# A helical minibinder against an HPr family phosphocarrier protein

The target, an HPr family phosphocarrier protein from Planctomycetales: MSEESARADVVVSNPHGLHLRPAYLLAGVAEKFHSKVELIKDGERVDAKSILSIAGLGAECGTKLQIAAKGADAQAAVNALLDLFEKELNREPKEGDSSTEEALRGAPESLD

The starting binder, 88 residues long: SPLAKLERQYVSVLRAAEEYFRALAAQPNPDPDDLDELKGIVRFIRRRARRHLRRVRADTAESRRLVRTVRRVLRDLQALLRQIEAAQ

The site combines two helical stretches of the target, one bearing Leu20, Arg21, Tyr24 and Glu31, the other Ile51 and Leu52. The binder's helix 2 lies across them, with Glu37, Ile41, Phe44, Ile45 and Arg48 facing the target. Its helix 1 runs from the target's Glu44, past Leu52, to Thr100 and Leu104.

All structures and binding effects described here come from computation, not experiment. Each round changes the running best and is judged against it, beginning with the starting binder.

## The helix faces against Arg21, Tyr24 and Leu52 of the target

Round 1 tries F44I, and the design ranks far lower. The binder's Phe44, on helix 2, lies against the target's Tyr24, Ala27, Gly28, Glu31 and Ile51, whereas the variant has no reliable predicted placement. A short, branched isoleucine probably cannot cover the surface that a flat ring does.

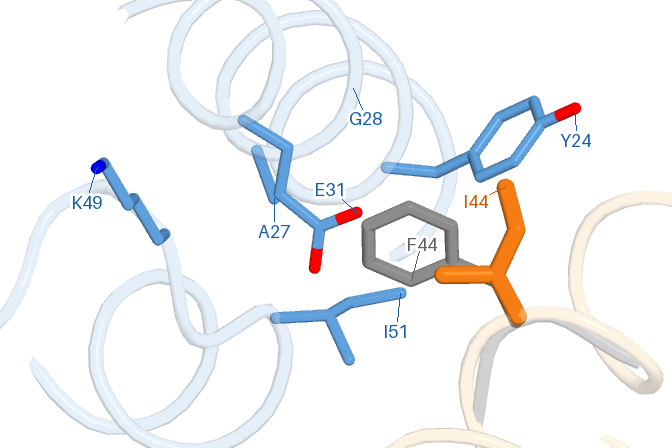
F44I, overlaid on the earlier pose near the target's Tyr24, Glu31 and Ile51, with the old side chain gray, the new one orange and target residues blue. The close-ups each come from a single predicted structure, whose polar contacts are dashed; the text follows the consensus of the predictions, so the two can differ.

With E37Q in round 2, computed binding goes down sharply. The binder's Glu37, also on helix 2, rests against the target's Arg21 and forms a salt bridge with it. Glutamine has nearly the same shape but no charge, and the complex becomes uncertain, which suggests that the charge matters.

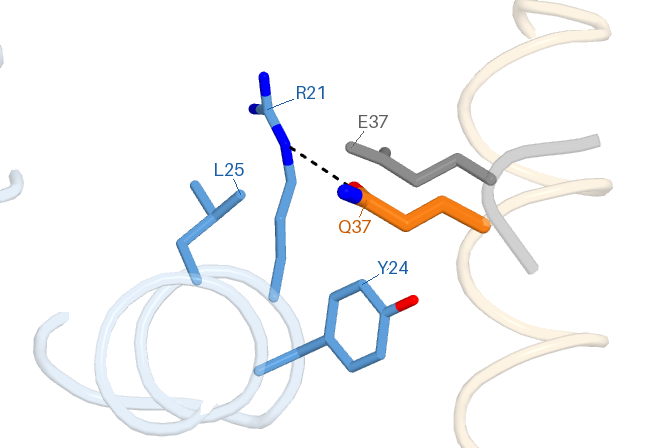
E37Q beside the target's Arg21, Tyr24 and Leu25.

Round 3 combines Q9K/Y10F/V13Q and ranks much lower. All three original residues, on the binder's helix 1, touch the target's Leu52, and the variant cannot be placed with confidence. More polar surroundings may suit that leucine poorly, but no one replacement can be blamed.

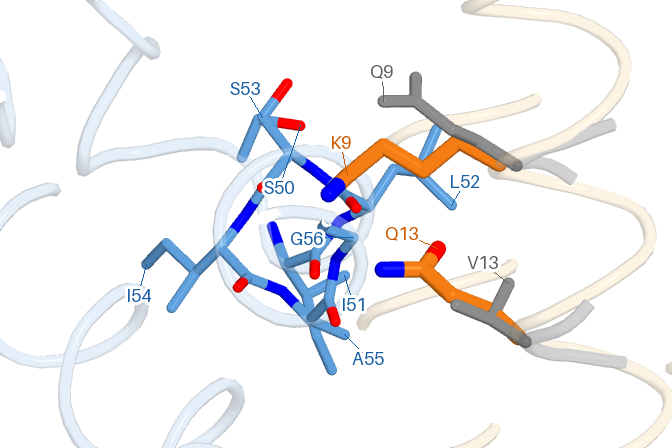
Q9K and V13Q, overlaid on the earlier pose around the target's Leu52.

F44Y, in round 4, ranks lower. The binder's new tyrosine still meets the target's Tyr24 and Ile51, and it hydrogen-bonds to Glu31 and the backbone of Lys49. However, it loses the target's Ala27 and Gly28, and the binder's Arg48 loses its salt bridge to the target's Asp47. The hydroxyl seems to shift the ring from a snug seat, at a cost the hydrogen bonds do not repay.

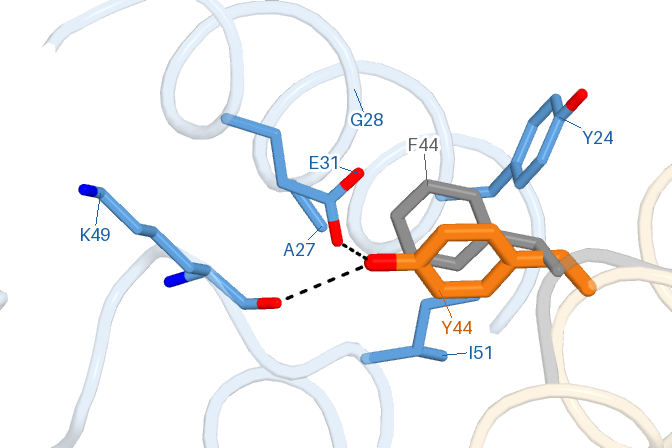
F44Y among the target's Tyr24, Ala27, Gly28, Glu31, Lys49 and Ile51.

In round 5, Q9V/V13Y/E37Y sends computed binding far down. The binder's Gln9 and Val13 originally touch the target's Leu52, and no dependable new pose emerges. Removing the charge that pairs with the target's Arg21 could be enough, given round 2, though the other replacements may contribute.

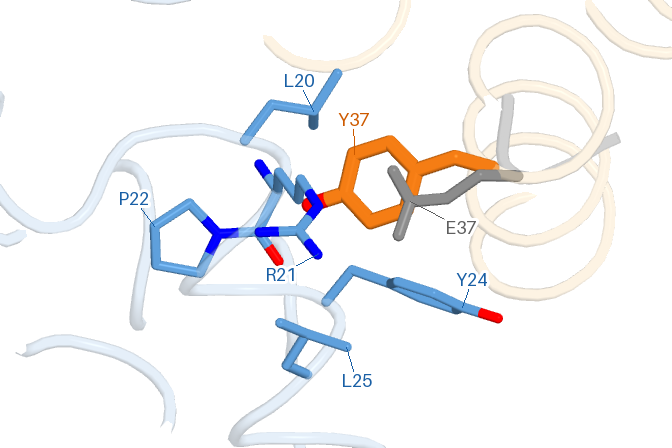
E37Y, overlaid on the earlier pose near the target's Arg21 and Tyr24.

Round 6 makes I45Y, which ranks far lower. The binder's Ile45, on helix 2, forms a hydrophobic contact with the target's Ile51. With tyrosine the binding arrangement is unresolved, plausibly because the longer ring crowds closely fitted surfaces.

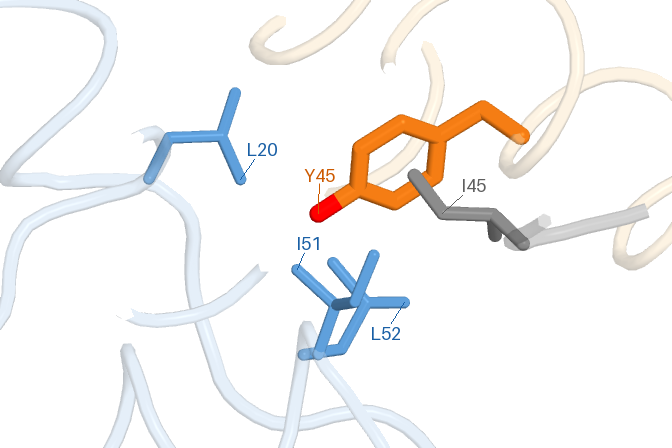
I45Y near the target's Leu20, Ile51 and Leu52.

## Glancing contacts and their neighbours

A16M/D31Y/R47V leaves computed binding about level in round 7, so the starting binder remains the running best. On helix 1, Met16 settles against the target's Leu20 and Ala55, where alanine only grazed Leu20. The binder's Tyr31 gives up a loop salt bridge to the target's Lys94, and Val47 loses a faint contact with the target's Glu31. Meanwhile the binder's Arg48 leaves the target's Asp47 and Ser50 to pair with Glu31. These changes may cancel out, or each may matter little.

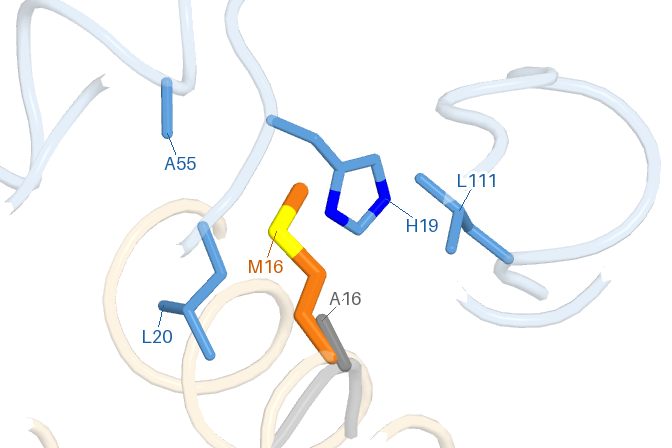
A16M near the target's His19, Leu20 and Ala55.

Round 8 introduces G40F, and the rank falls steeply. The binder's Gly40, on helix 2, only brushes the target's Tyr24, and the variant finds no trustworthy pose. A light contact need not mean spare room: glycine's lack of a side chain may be what lets the helix approach the target's ring.

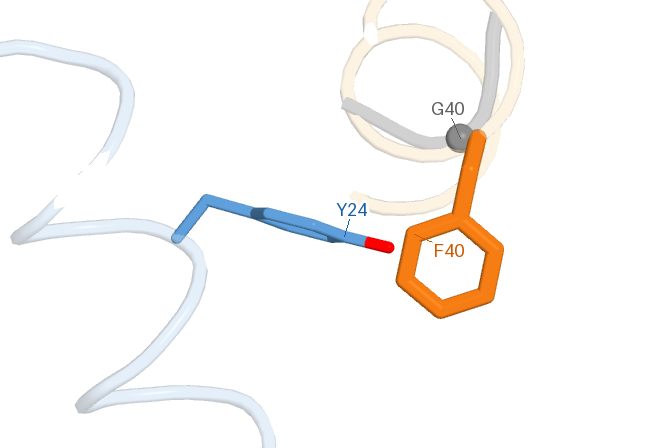
G40F, overlaid on the earlier pose beside the target's Tyr24.

R51Q ranks about the same in round 9 and is not kept. The binder's Arg51, farther along helix 2, has a marginal contact with the target's Glu31, and glutamine has no lasting partner. The binder's Arg48 also slips off the target's Ser50. Neither contact appears to contribute much.

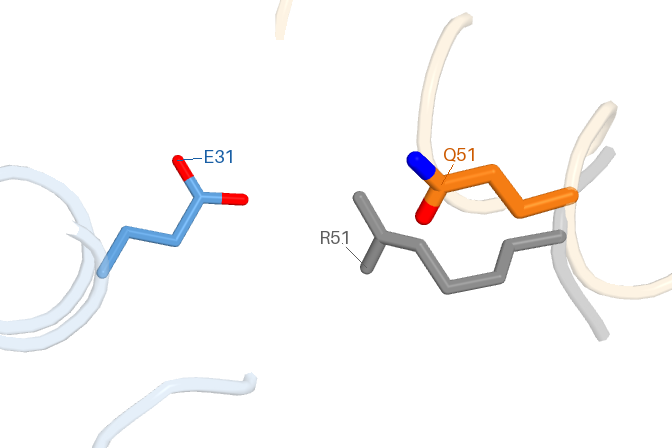
R51Q near the target's Glu31.

For E19K/A23L/E37Q in round 10, computed binding drops a long way. On the binder's helix 1, Glu19 originally skims the target's Ala103 and Ala23 touches Thr100; the variant's placement is uncertain. E37Q alone has a similar effect, so this says little about its companions.

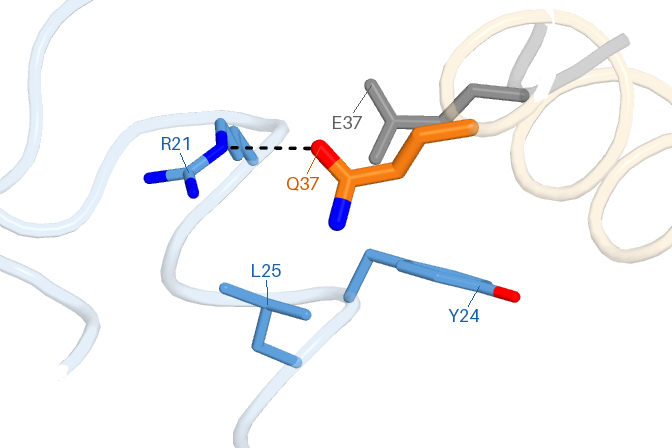
E37Q with the target's Arg21, Tyr24 and Leu25.

## Around Leu20, Ser50 and Ile51 of the target

Round 11 tests R48L, which ranks higher and becomes the running best. On the binder's helix 2, leucine keeps arginine's contact with the target's Ser50 but gives up the salt bridge to Asp47. The contacts alone do not explain the gain. One possibility is that a long, positive side chain sits awkwardly here, close to the target's Lys49.

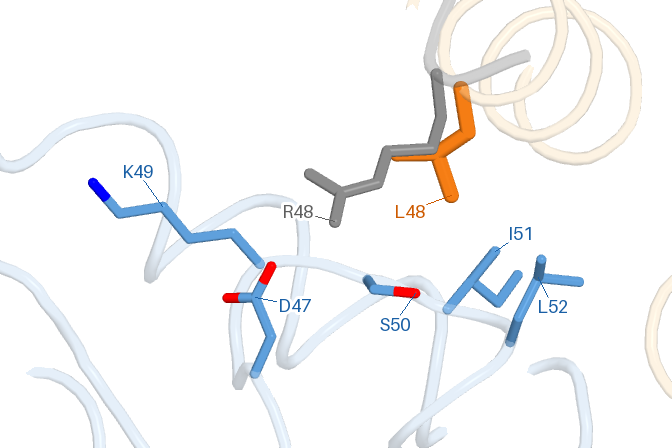
R48L near the target's Asp47, Lys49 and Ser50.

Computed binding goes up with A16E in round 12, and the replacement joins R48L in the running best. The binder's Ala16 makes only glancing contact with the target's Leu20, Ala103, Gly106 and Ala107. Glutamate lies against Leu20 and hydrogen-bonds to its backbone. A carboxylate is a good acceptor for an exposed backbone NH, which may account for the improvement.

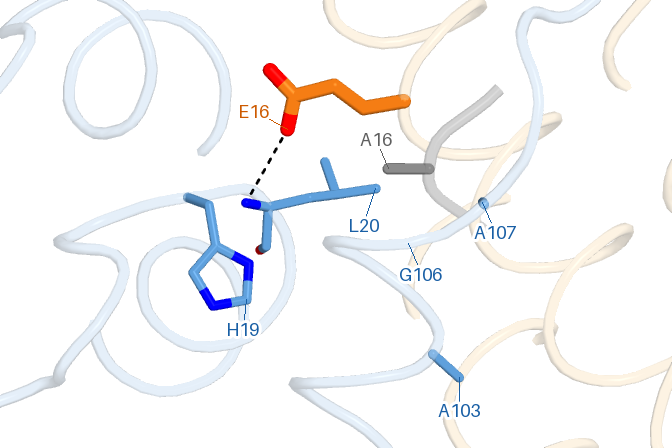
A16E near the target's His19, Leu20 and Ala103.

Round 13 brings I41L, and the design ranks much lower. Like isoleucine at this helix 2 position, leucine touches the target's Leu20 and Tyr24, and it also reaches Ile51. Nothing in those contacts explains the fall. The two side chains branch at different carbons, so exact shape may count for more than hydrophobicity.

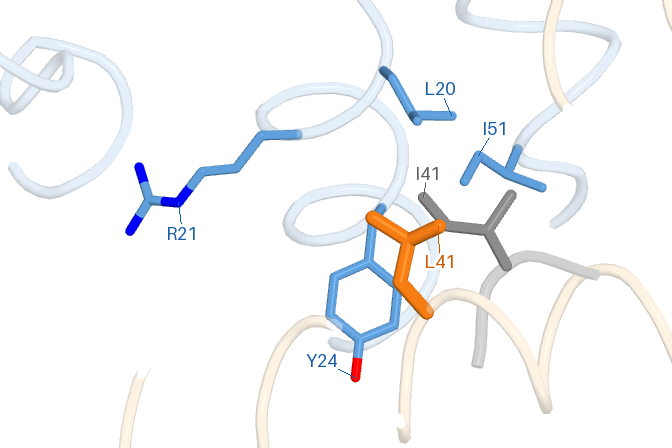
I41L among the target's Leu20, Arg21, Tyr24 and Ile51.

I45W lowers computed binding greatly in round 14. The binder's Ile45 sits against the target's Ile51, while the tryptophan variant has no convincing pose. Together with I45Y, this points to too little room for a large aromatic ring.

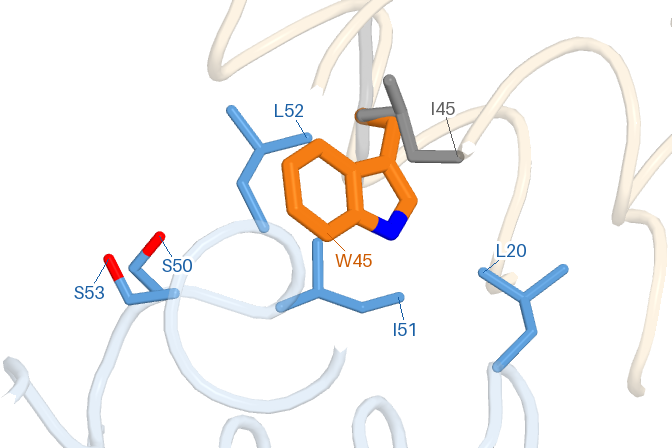
I45W, overlaid on the earlier pose near the target's Leu20, Ile51 and Leu52.

In round 15, K5R/S12R/L48E ranks higher, and all three are carried forward with A16E. On helix 1, Arg5 retains lysine's salt bridge to the target's Glu44 and adds a hydrogen bond to the backbone of Gly56. The binder's Arg12 grazes the target's Ala55, where serine had no stable contact.

The binder's Leu48 only skims the target's Ser50, Ile51 and Leu52 in the preceding design. Glu48 rests against Ser50 and Leu52 and hydrogen-bonds to Ser50 and the backbone of Ile51. This is a natural place for an acid, since the start of a helix exposes NH groups. The binder's Asp31 and Asp33 also gain salt bridges to the target's Lys94. Glu48 is an appealing explanation, but the credit belongs to the set.

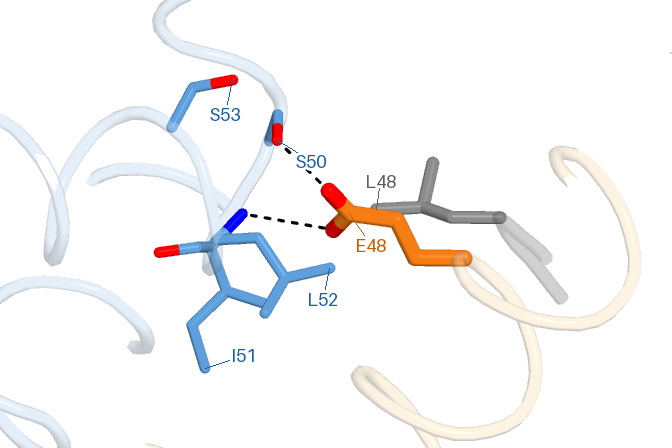
L48E beside the target's Ser50, Ile51, Leu52 and Ser53.

## Along helix 1 and across to helix 2

Q9R makes little difference to computed binding in round 16, and the running best keeps Gln9. Either side chain touches the target's Gly56. The binder's Arg5 loses its links to the target's Glu44 and Gly56, and Asp31 loses its bridge to the target's Lys94, suggesting that these peripheral interactions are dispensable.

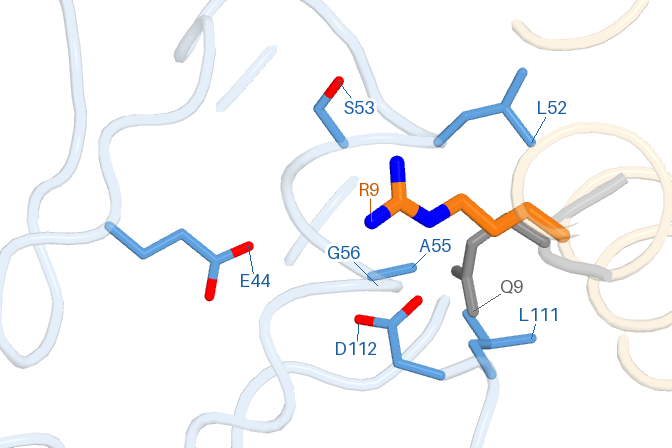
Q9R near the target's Glu44, Leu52 and Gly56.

Round 17 applies E16A/Y20L/A26S, which ranks about level and is not adopted. The binder's Ala16 only brushes the target's Leu20, against which glutamate rested, and shortening the binder's Tyr20 removes its contact with the target's Leu104. Position 26 has no steady partner either way, and the binder's Asp33 parts from the target's Lys94. Given round 12, the result is a caution: the benefit of Glu16 may depend on context or be offset here by the other replacements.

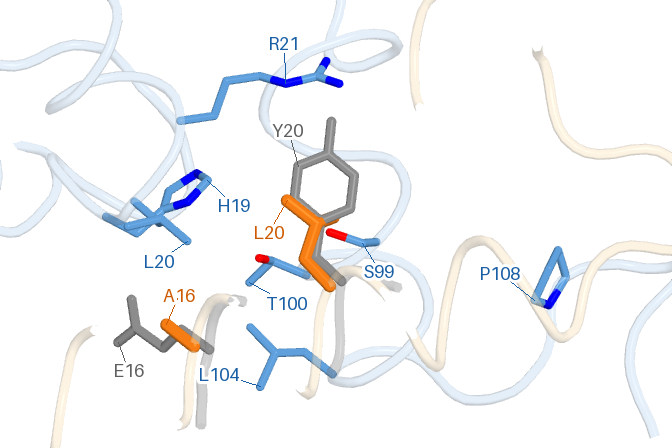
Y20L and E16A near the target's Leu20, Thr100 and Leu104.

With Y10F/F44L/E48N in round 18, computed binding goes far down. The binder's Phe10 preserves tyrosine's contact with the target's Leu52. Leu44 still meets the target's Tyr24 and Ile51 but no longer reaches Ala27 or Glu31. Asn48, shorter and neutral, loses the hydrogen bonds to the target's Ser50 and Ile51 and merely skims that stretch. Both helix 2 replacements are plausible causes, and this round cannot separate them.

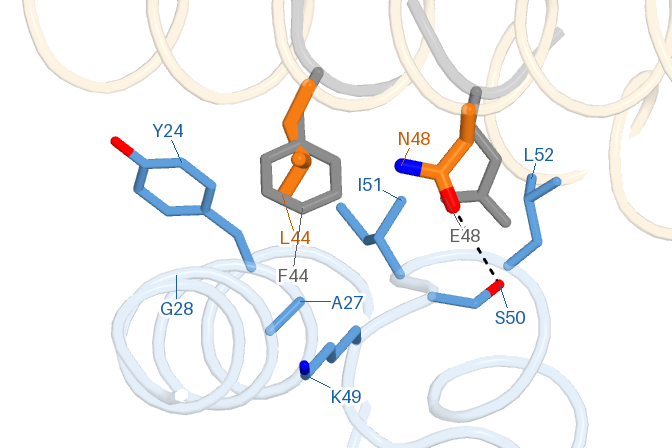
F44L and E48N near the target's Tyr24, Ala27, Ser50 and Ile51.

## What the target asks of a binder

The best design overall comes from round 15. It carries K5R/S12R/A16E/R48E relative to the start, ranks far higher, and has a confidently predicted interface.

Its sequence: SPLARLERQYVRVLREAEEYFRALAAQPNPDPDDLDELKGIVRFIRREARRHLRRVRADTAESRRLVRTVRRVLRDLQALLRQIEAAQ

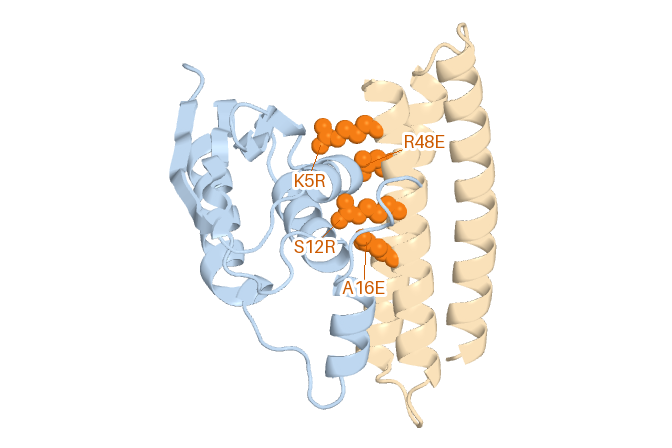
The whole final complex, with the target pale blue, the binder pale orange and the side chains that differ from the start as orange spheres.

The predictions favor a closely fitted helix 2 as the centre of the interface. The binder needs a negative charge at 37 for the target's Arg21, isoleucine at 41 for Leu20 and Tyr24, phenylalanine at 44 for the surface spanning Tyr24, Ala27 and Ile51, and a compact hydrophobic residue at 45 for Ile51. Glycine at 40 appears to leave necessary clearance.

Around this centre, the predictions prefer leucine to arginine at binder position 48, and glutamate facing the target's Ser50 does better still in the company of Arg5 and Arg12. Glutamate at 16, beside the target's Leu20, helps in at least one setting. The binder's Tyr10 and Val13 are worth keeping over the target's Leu52, although neither is tested alone. Binder positions 9, 20, 31, 47 and 51 look more tolerant.

The changes to avoid, by these predictions, are neutralizing the binder's Glu37, putting large rings at 40 or 45, and assuming that a similar residue will serve at 41 or 44.